Changing a minibinder against a NarL/FixJ family response regulator

The target is a DNA-binding NarL/FixJ family response regulator from an unclassified Rhodanobacter, possibly just one domain of it.

Target sequence: MDAPLKALFIDRDPTLSAAVADSLAGLKNIALLQAGSFALAESHLDQGNLDVLIIDIRVRRTGTGADFIARFAELHPHAGIVLVSADPKYYTHYYPPYSVCLQKPYGVDDLVDAIVSAIDRAPRA

Starting binder sequence: MESRLRRLLRGLAELLREARRRGRSKEDGFEEFVRSLEPGDRRVVLEFISGIPSRAYRRAAELLREYLREEAR

Modelled complex:
């Protein structure tokens, strides 16, 4: 039996975060770790075997989202990355080239499709 | 070595891209993908998509359950 897909979800919107958790709550093959800020996300960053990052790039309007993503990519070089944005013009130039964009607003189908696409595009071991 | 789940999700991603490219429904891509899977692989995919509250993924899960029932004798 394969271990569950470990997903780190970072978005400061508590309503969206709760909706995502509810939508994915029954899944046995996904372990969802959620954080509303980069400070809260730091405790998850050192965890081994993270498979995908889903990150709202606006959660860091005053901070350095690119720095967090670069650290994530260094620590988890084979993990996928989903960049969530309401404004897609910010997602392509500052982030790993294999990143997948997910535009707000999105439904659960869009989220799962983005996760699957990000896993496919991630660097192989 | 890439895990079994990750390999299967790459296959799913490819079929979803192909369906979009051809202007076909996501559900048509799922049916083709499910038919191509070995029995053990079907169980792994079912566990991943089971419980996703979407029409397309529910249909894929139904197909997987049908195949698994037929295989179980």
């Amino acid at each position: 039996m394969d271990a569950p897909l470990k997903a780190l979800f970072i978005d400061r919107d508590p309503t969206l975060s709760a909706a995502v958790a509810d939508s994915l709550a029954g899944l046995k093959n996904i372990a969802l770790l959620q954080a509303g800020s980069f400070a809260l996300a730091e405790s998850h960053l050192d965890q081994g075997n993270l498979d995908v990052l889903i990150i709202d790039i606006r959660v860091r309007r005053t901070g350095t989202g690119a720095d967090f993503i670069a650290r994530f990519a260094e620590l988890h070089p084979h993990a996928g990355i989903v960049l969530v944005s309401a404004d897609p013009k910010y997602y392509t130039h500052y982030y790993p080239p294999y990143s997948v964009c997910l535009q707000k607003p999105y439904g659960v189908d869009d989220l799962v499709d983005a996760i699957v696409s990000a896993i496919d595009r991630a660097p192989r071991a | 070595m890439e895990s079994r789940l990750r390999r299967l999700l790459r296959g799913l991603a490819e079929l979803l891209r192909e369906a979009r490219r051809r202007g076909r429904s996501k559900e048509d891509g799922f049916e083709e993908f499910v038919r191509s899977l070995e029995p053990g692989d079907r169980r792994v995919v079912l566990e991943f998509i089971s419980g996703i509250p979407s029409r397309a993924y529910r249909r894929a899960a139904e197909l997987l359950r049908e195949y698994l029932r037929e295989e179980a004798r």

All structures and binding effects described here were inferred by computation rather than observed.

Trial 1 tested S54L, and the predicted verdict was detrimental compared with the reference, meaning the best design so far (here the starting binder). Ser54, in a binder loop, had hydrogen-bonded to the target's Asp109. Leucine cannot make that bond and would put a greasy group beside a charge, which may explain the loss, although the variant could not be reliably placed on the target.

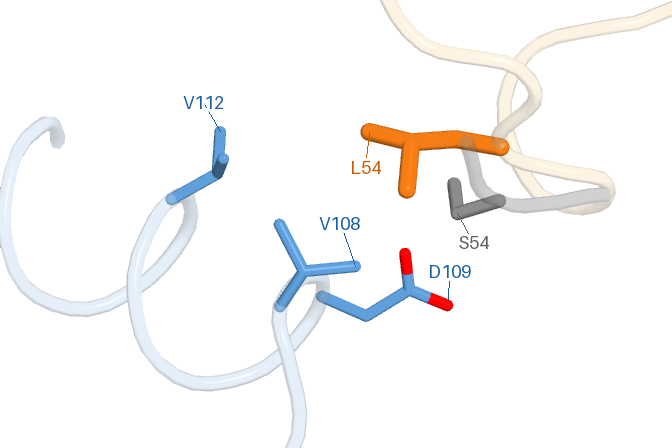
S54L near the target's Val108, Asp109 and Val112, with the old side chain gray, the new one orange and target residues blue. These views use one predicted model apiece and draw its polar contacts as dashes; some don't hold up in repeat predictions, and the text doesn't count them.

Trial 2 combined S3A, R17Q, E47P and F48R. Benchmarked against the reference, it ranked far lower for predicted binding, and no dependable complex emerged. The binder's Phe48, in helix 3, had rested on the target's Leu5, Asn29, Ile30 and Val116, a mostly nonpolar patch ill suited to arginine. Glutamine could not keep Arg17's salt bridge to the target's Asp120, and proline may have disrupted helix 3. Ser3 had no steady contact. No single change could be blamed.

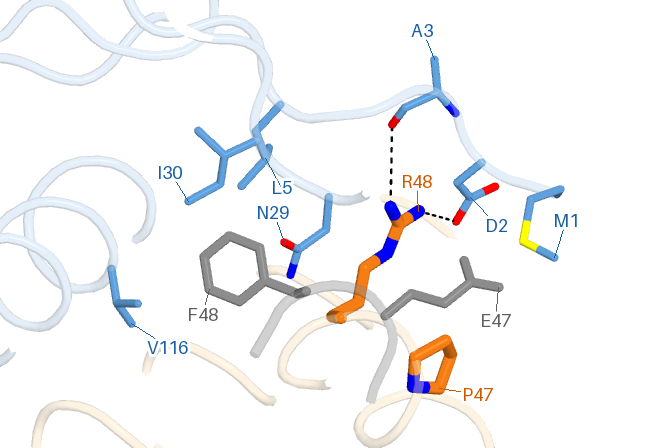
F48R and E47P, with target residues including Leu5, Asn29, Ile30 and Val116.

In trial 3, the binder with F48V was predicted to underperform the reference by a wide margin. Its position on the target was uncertain, but this change stood alone and so showed the importance of Phe48. Valine is hydrophobic too, which suggests that the patch needed the ring's size and reach as well as its nonpolar character.

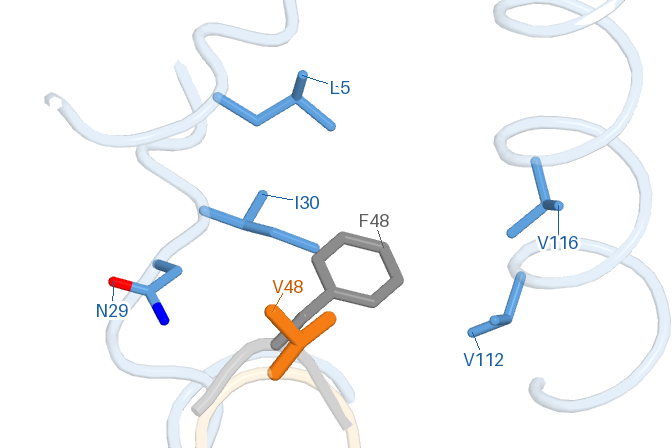
F48V, with the target's Leu5, Asn29, Ile30, Val112 and Val116.

Trial 4 made Y57F, and predicted affinity went down. The binder's Tyr57, in helix 4, had packed against the target's Val112 and hydrogen-bonded to Asp113. Phenylalanine kept the packing but lacked the hydroxyl for the bond. A new contact between the binder's Leu5 and the target's Asn29 did not compensate, so the hydroxyl appeared to matter.

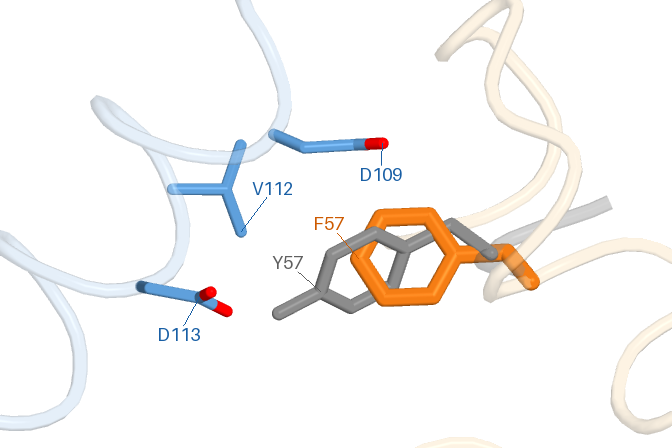
Y57F beside the target's Asp109, Val112 and Asp113.

Trial 5 brought together S3D, L12F, R17H and G51A, and the variant was expected to bind less tightly than the reference. In helix 1, Phe12 still lay against the target's Val116, but His17 only grazed Ser117 and Asp120, giving up arginine's salt bridge. The binder's Asp3 sat near the like-charged Asp2 of the target, and its Arg6 and Arg10 lost hydrogen bonds to the target's backbone. These costs may have outweighed new packing, such as that of Ala51 on the target's Leu27.

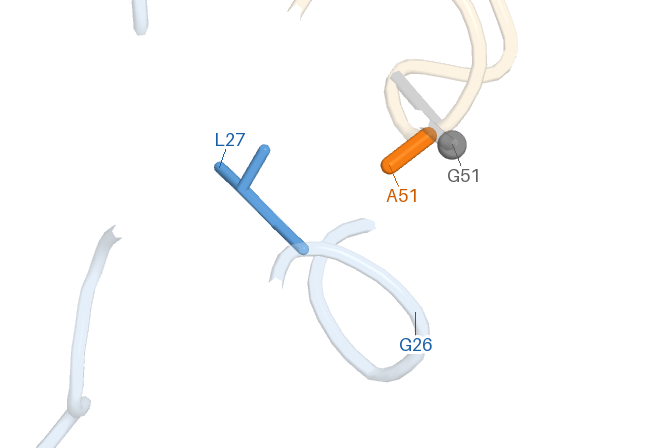
G51A next to the target's Gly26 and Leu27.

Trial 6 paired R6H with L12R, both in helix 1, and the computed verdict was strongly detrimental. Arg6 had formed a salt bridge with the target's Asp51, hydrogen-bonded to the backbone of His78 and lain against Ile119. Histidine is shorter and mostly neutral, while L12R put a charge where leucine had covered the target's Val116. Either could have been responsible, and the modelling found no trustworthy arrangement to inspect.

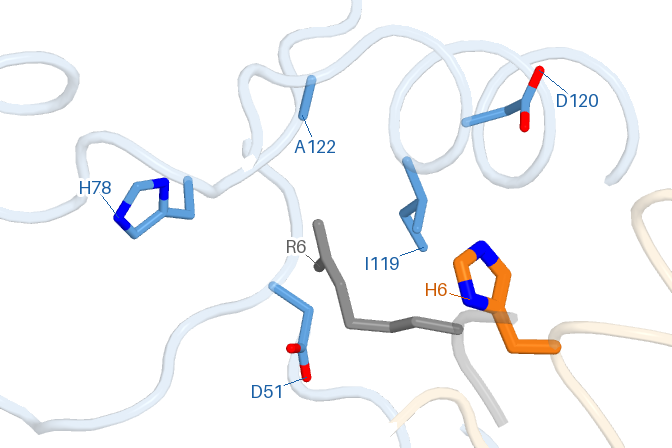
R6H, with target residues including Asp51, His78 and Ile119.

Trial 7 tested I52V, which ranked higher than the reference for predicted binding. Ile52, in the binder loop after helix 3, had touched the target's Leu27 and Val112. Valine, one carbon smaller, kept Leu27 and met Asp109 in place of Val112. The trimmed side chain may have let the loop settle more comfortably, though the contacts did not establish this. The variant became the reference.

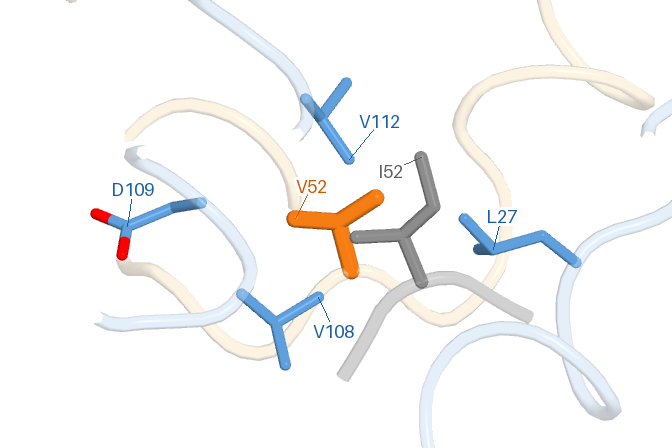
I52V among the target's Leu27, Val108, Asp109 and Val112.

In trial 8, the binder with K26R and P53S fell far short of the reference in the predictions. Lys26, in helix 2, had bridged to the target's Asp109 and Asp113, whereas arginine reached only Asp113. Ser53 lost the loop proline's packing against the target's Val108, and probably some of its rigidity. The binder's Ala13 and Val52 also lost contacts, despite a regained hydrogen bond from its Ser54 to Asp109. The effects of the two changes could not be separated.

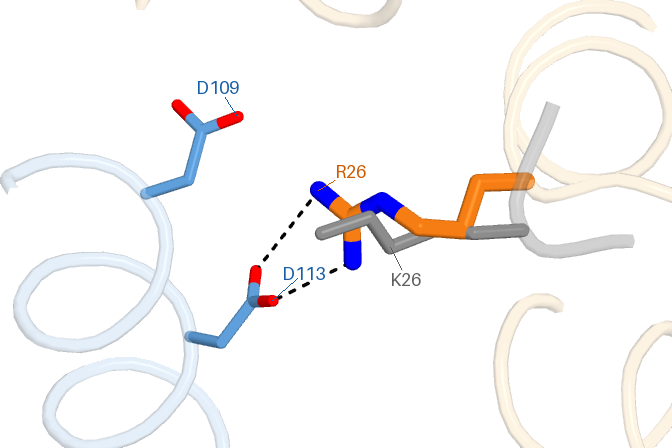
K26R with the target's Asp109 and Asp113.

Trial 9 made V45A, in helix 3, and R73Q, at the binder's C-terminus, and predicted affinity went up. Neither position touched the target steadily before or after. Elsewhere, the backbone of the binder's Arg4 and Leu5 gained hydrogen bonds to the target's Asp2, while its Arg6 and Arg10 lost some contacts. A small shift in how the binder sat is possible, but the contacts gave no clear explanation. Both changes were carried into the new reference.

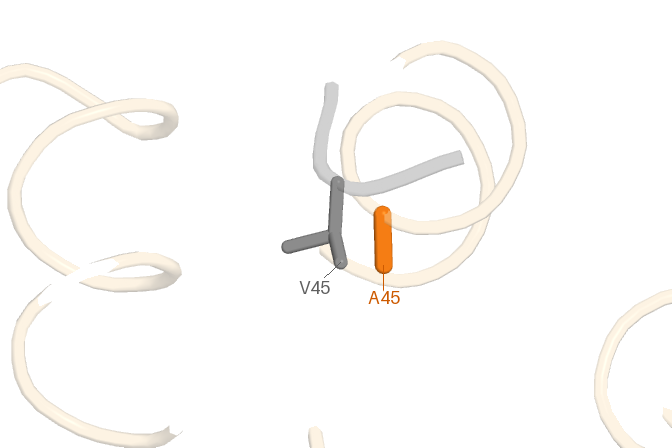
V45A, with no target residue close enough to be drawn.

Trial 10 combined S3G, R4E, K26R and Y57R, and the variant was expected to bind much less tightly than the reference. This time Arg26 kept salt bridges to the target's Asp109 and Asp113, so arginine there did not necessarily break them. Arg57 traded tyrosine's hydrogen bond to Asp113 for a salt bridge to Asp109. Near the binder's N-terminus, Gly3 all but lost touch with the target's Asp2, and Glu4 brought a like charge close to it. That repulsion and the missing tyrosine were plausible causes, and an added salt bridge was evidently no guarantee of a gain.

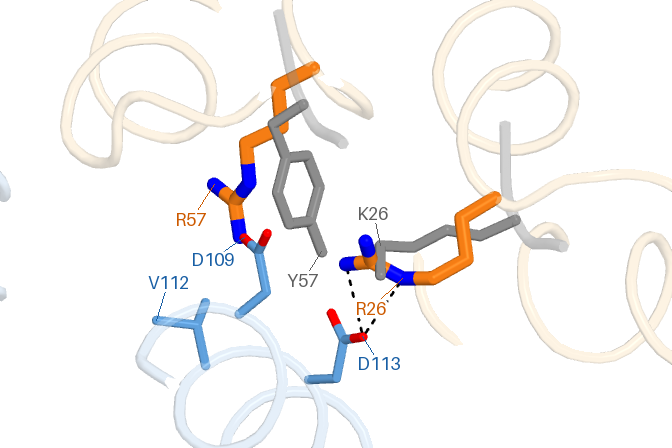
K26R and Y57R near the target's Asp109, Val112 and Asp113.

Trial 11 introduced E14R, D28E, E47D and I49L, and the predicted verdict was beneficial. Binder positions 14, 28 and 49 had no steady contact in either form. In helix 3, Glu47 had brushed the target's Asn29, and Asp47 brushed both Asn29 and Leu27. The binder's Arg6 gained hydrogen bonds to the backbone of the target's Asp51 and His78, and its Arg10 gained packing on Ile119, while its Leu5 and Leu16 lost contacts. The benefit was probably indirect, perhaps helped by extra positive charge near an acidic surface, but no change could be credited alone. All four entered the reference.

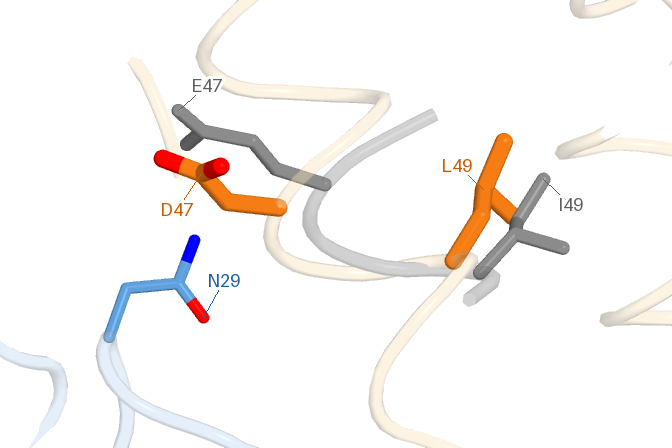
E47D and I49L, with the target's Asn29.

Trial 12 tested L9I in helix 1. Against the updated reference, it ranked lower for predicted binding. Leu9 had only skimmed the target's Leu5, Val116 and Ile119. Isoleucine packed against the latter two, but the binder's Phe48 lost its contact with Val116. A side chain branching close to the backbone may have fitted this helix less well or disturbed its neighbours, so closer local contact need not mean a better design.

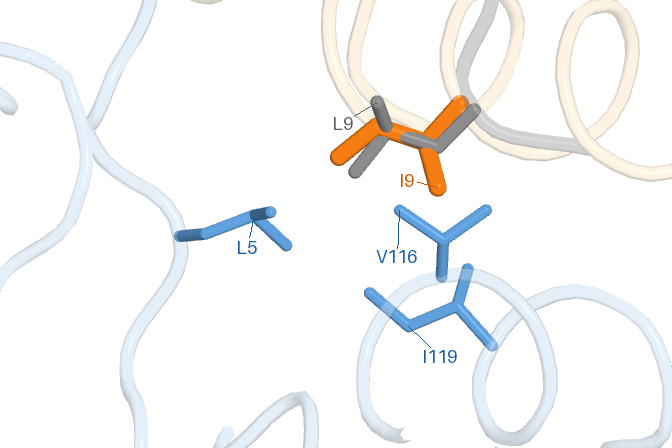
L9I with the target's Leu5, Val116 and Ile119.

In trial 13, the binder with L15H and L68Q was predicted to roughly match the reference. These positions, in helices 1 and 4, had no steady contact with the target before or after, which probably explained why more polar side chains were tolerated. Neither change was kept.

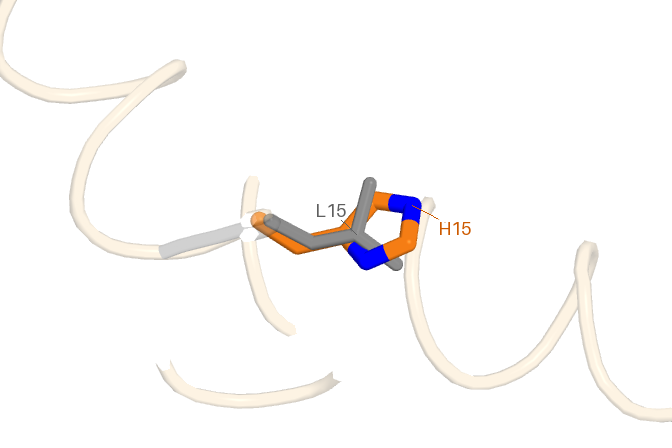
L15H, with no target residue near enough to show.

Trial 14 made L5Y, R10Y, G51T and P53L, and predicted affinity dropped sharply, with no reliable binding geometry. The binder's Leu5 had packed against the target's Leu5 and Asn29, and its Arg10 had stretched along Ile119, Asp120 and Arg124. Gly51 had lain lightly against the target's Ser23, Gly26 and Leu27, with Pro53 on Ser23 and Val108. Bulkier or differently shaped side chains may have crowded these sites, but the culprit remained unknown.

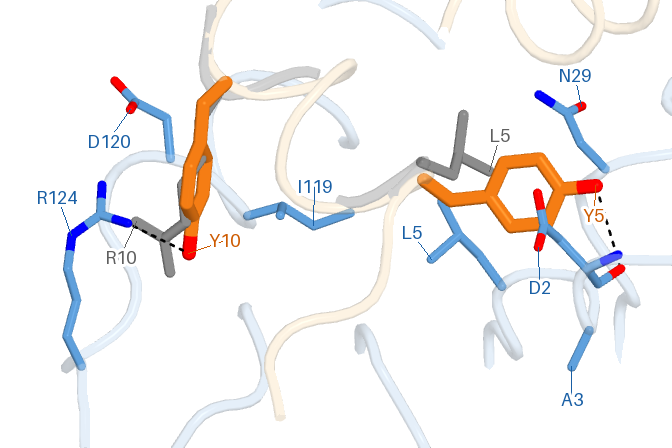
R10Y and L5Y, with target residues including Leu5, Asn29, Ile119, Asp120 and Arg124.

Trial 15 paired L5I with L9E, and the variant was expected to bind far more weakly than the reference. It could not be docked with confidence. Glutamate would put a charge where Leu9 had faced the target's nonpolar Leu5, Val116 and Ile119, and burying a charge is costly. That seemed the likelier cause, although isoleucine at binder position 5 could also have upset the packing on the target's Leu5 and Asn29.

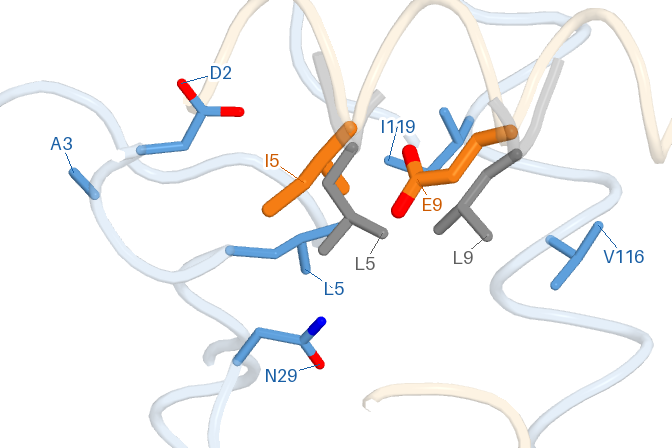
L5I and L9E laid onto the earlier design's pose, with target residues including Leu5, Asn29, Val116 and Ile119.

Trial 16 combined R6Y, G51L, P53W and Y57I, and the computed verdict was severely detrimental. Tyrosine could not reproduce Arg6's salt bridge to the target's Asp51, and isoleucine could not replace Tyr57's hydrogen bond to Asp113. Leucine and tryptophan added bulk where Gly51 and Pro53 had approached the target's Ser23. With no credible model of the complex, these remained competing explanations.

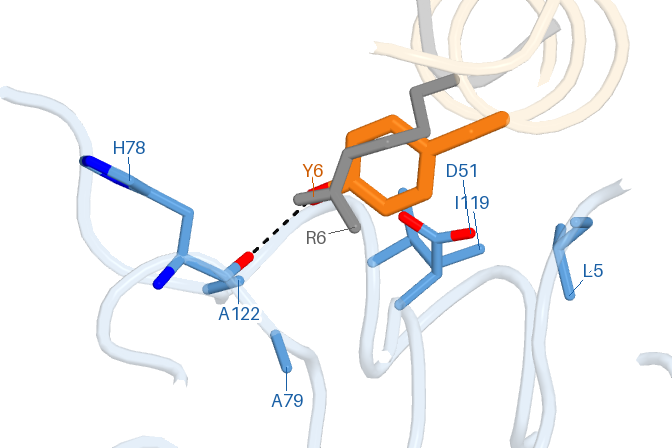
R6Y, with target residues including Asp51, His78 and Ile119.

Trial 17 tested R42Y in helix 3, which ranked about level with the reference for predicted binding. Neither side chain made steady contact with the target. The binder's Phe48 lost its contact with the target's Val116, as in trial 12, so that loss alone probably did not explain the earlier decline. The change was not retained.

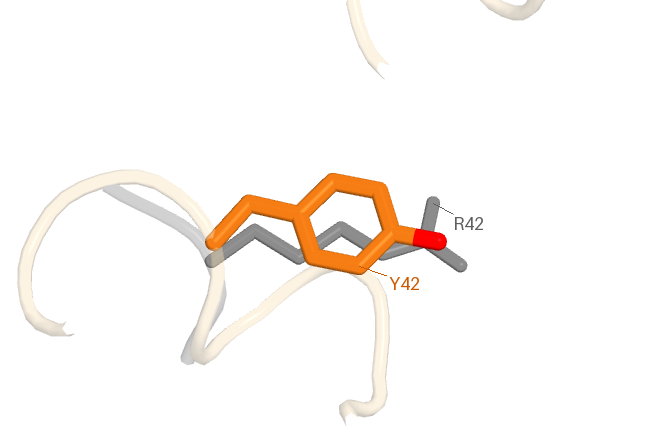
R42Y, with no target residue within drawing range.

In trial 18, the binder with E66R was predicted to perform about as well as the reference. This helix 4 position stayed clear of the target in both forms, so reversing its charge apparently mattered little. The reference stayed as it was.

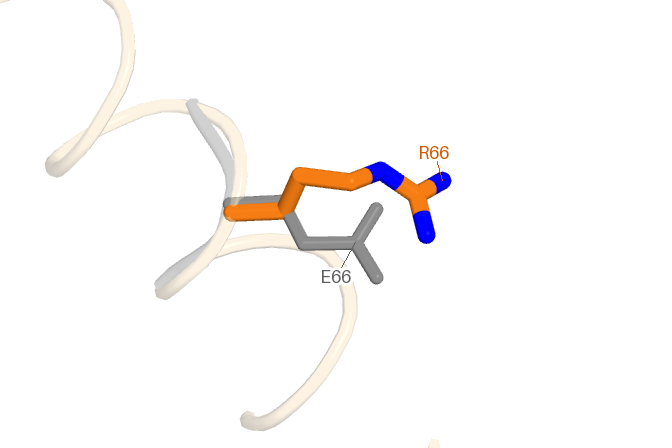
E66R, with no target residue close enough to appear.

The best design overall was the one from trial 11, carrying E14R, D28E, V45A, E47D, I49L, I52V and R73Q. Its predicted binding was far better than that of the starting binder, and its interface was modelled with confidence.

Final binder sequence: MESRLRRLLRGLARLLREARRRGRSKEEGFEEFVRSLEPGDRRVALDFLSGVPSRAYRRAAELLREYLREEAQ

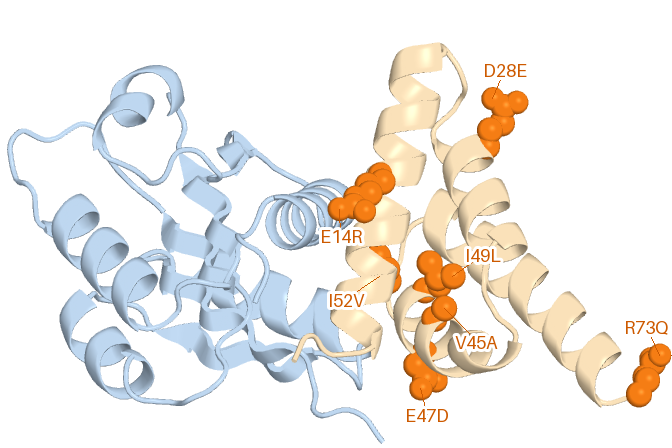
The whole final complex, with the target pale blue, the binder pale orange and side chains that differ from the start as orange spheres.

For this target, the predictions favored a nonpolar centre with polar contacts around it. The binder's large Phe48 covered the target's Leu27, Val112 and Val116 in the final model, and valine was a poor substitute. Around it, the binder's Leu5, Leu12, Ala13 and Pro53 supplied further packing, while leucine was preferred to isoleucine at position 9, and valine to isoleucine at position 52.

The target's aspartates appeared to call for positive charges and hydrogen-bond donors: the binder's Arg6 for Asp51, Arg17 for Asp120, and Lys26 and Tyr57 for Asp113, with Arg10 lying along Ile119 and Asp120. Single changes supported keeping the Tyr57 hydroxyl and serine over leucine at position 54. Evidence for the basic residues came only from combined changes and was less certain.

With the same caution, the predictions argued against charges at binder positions 9, 12 and 48, acidic side chains near the target's Asp2, and added bulk at binder positions 51 and 53. They favored preserving the main contacts while making small adjustments at the edge of the interface and beyond it.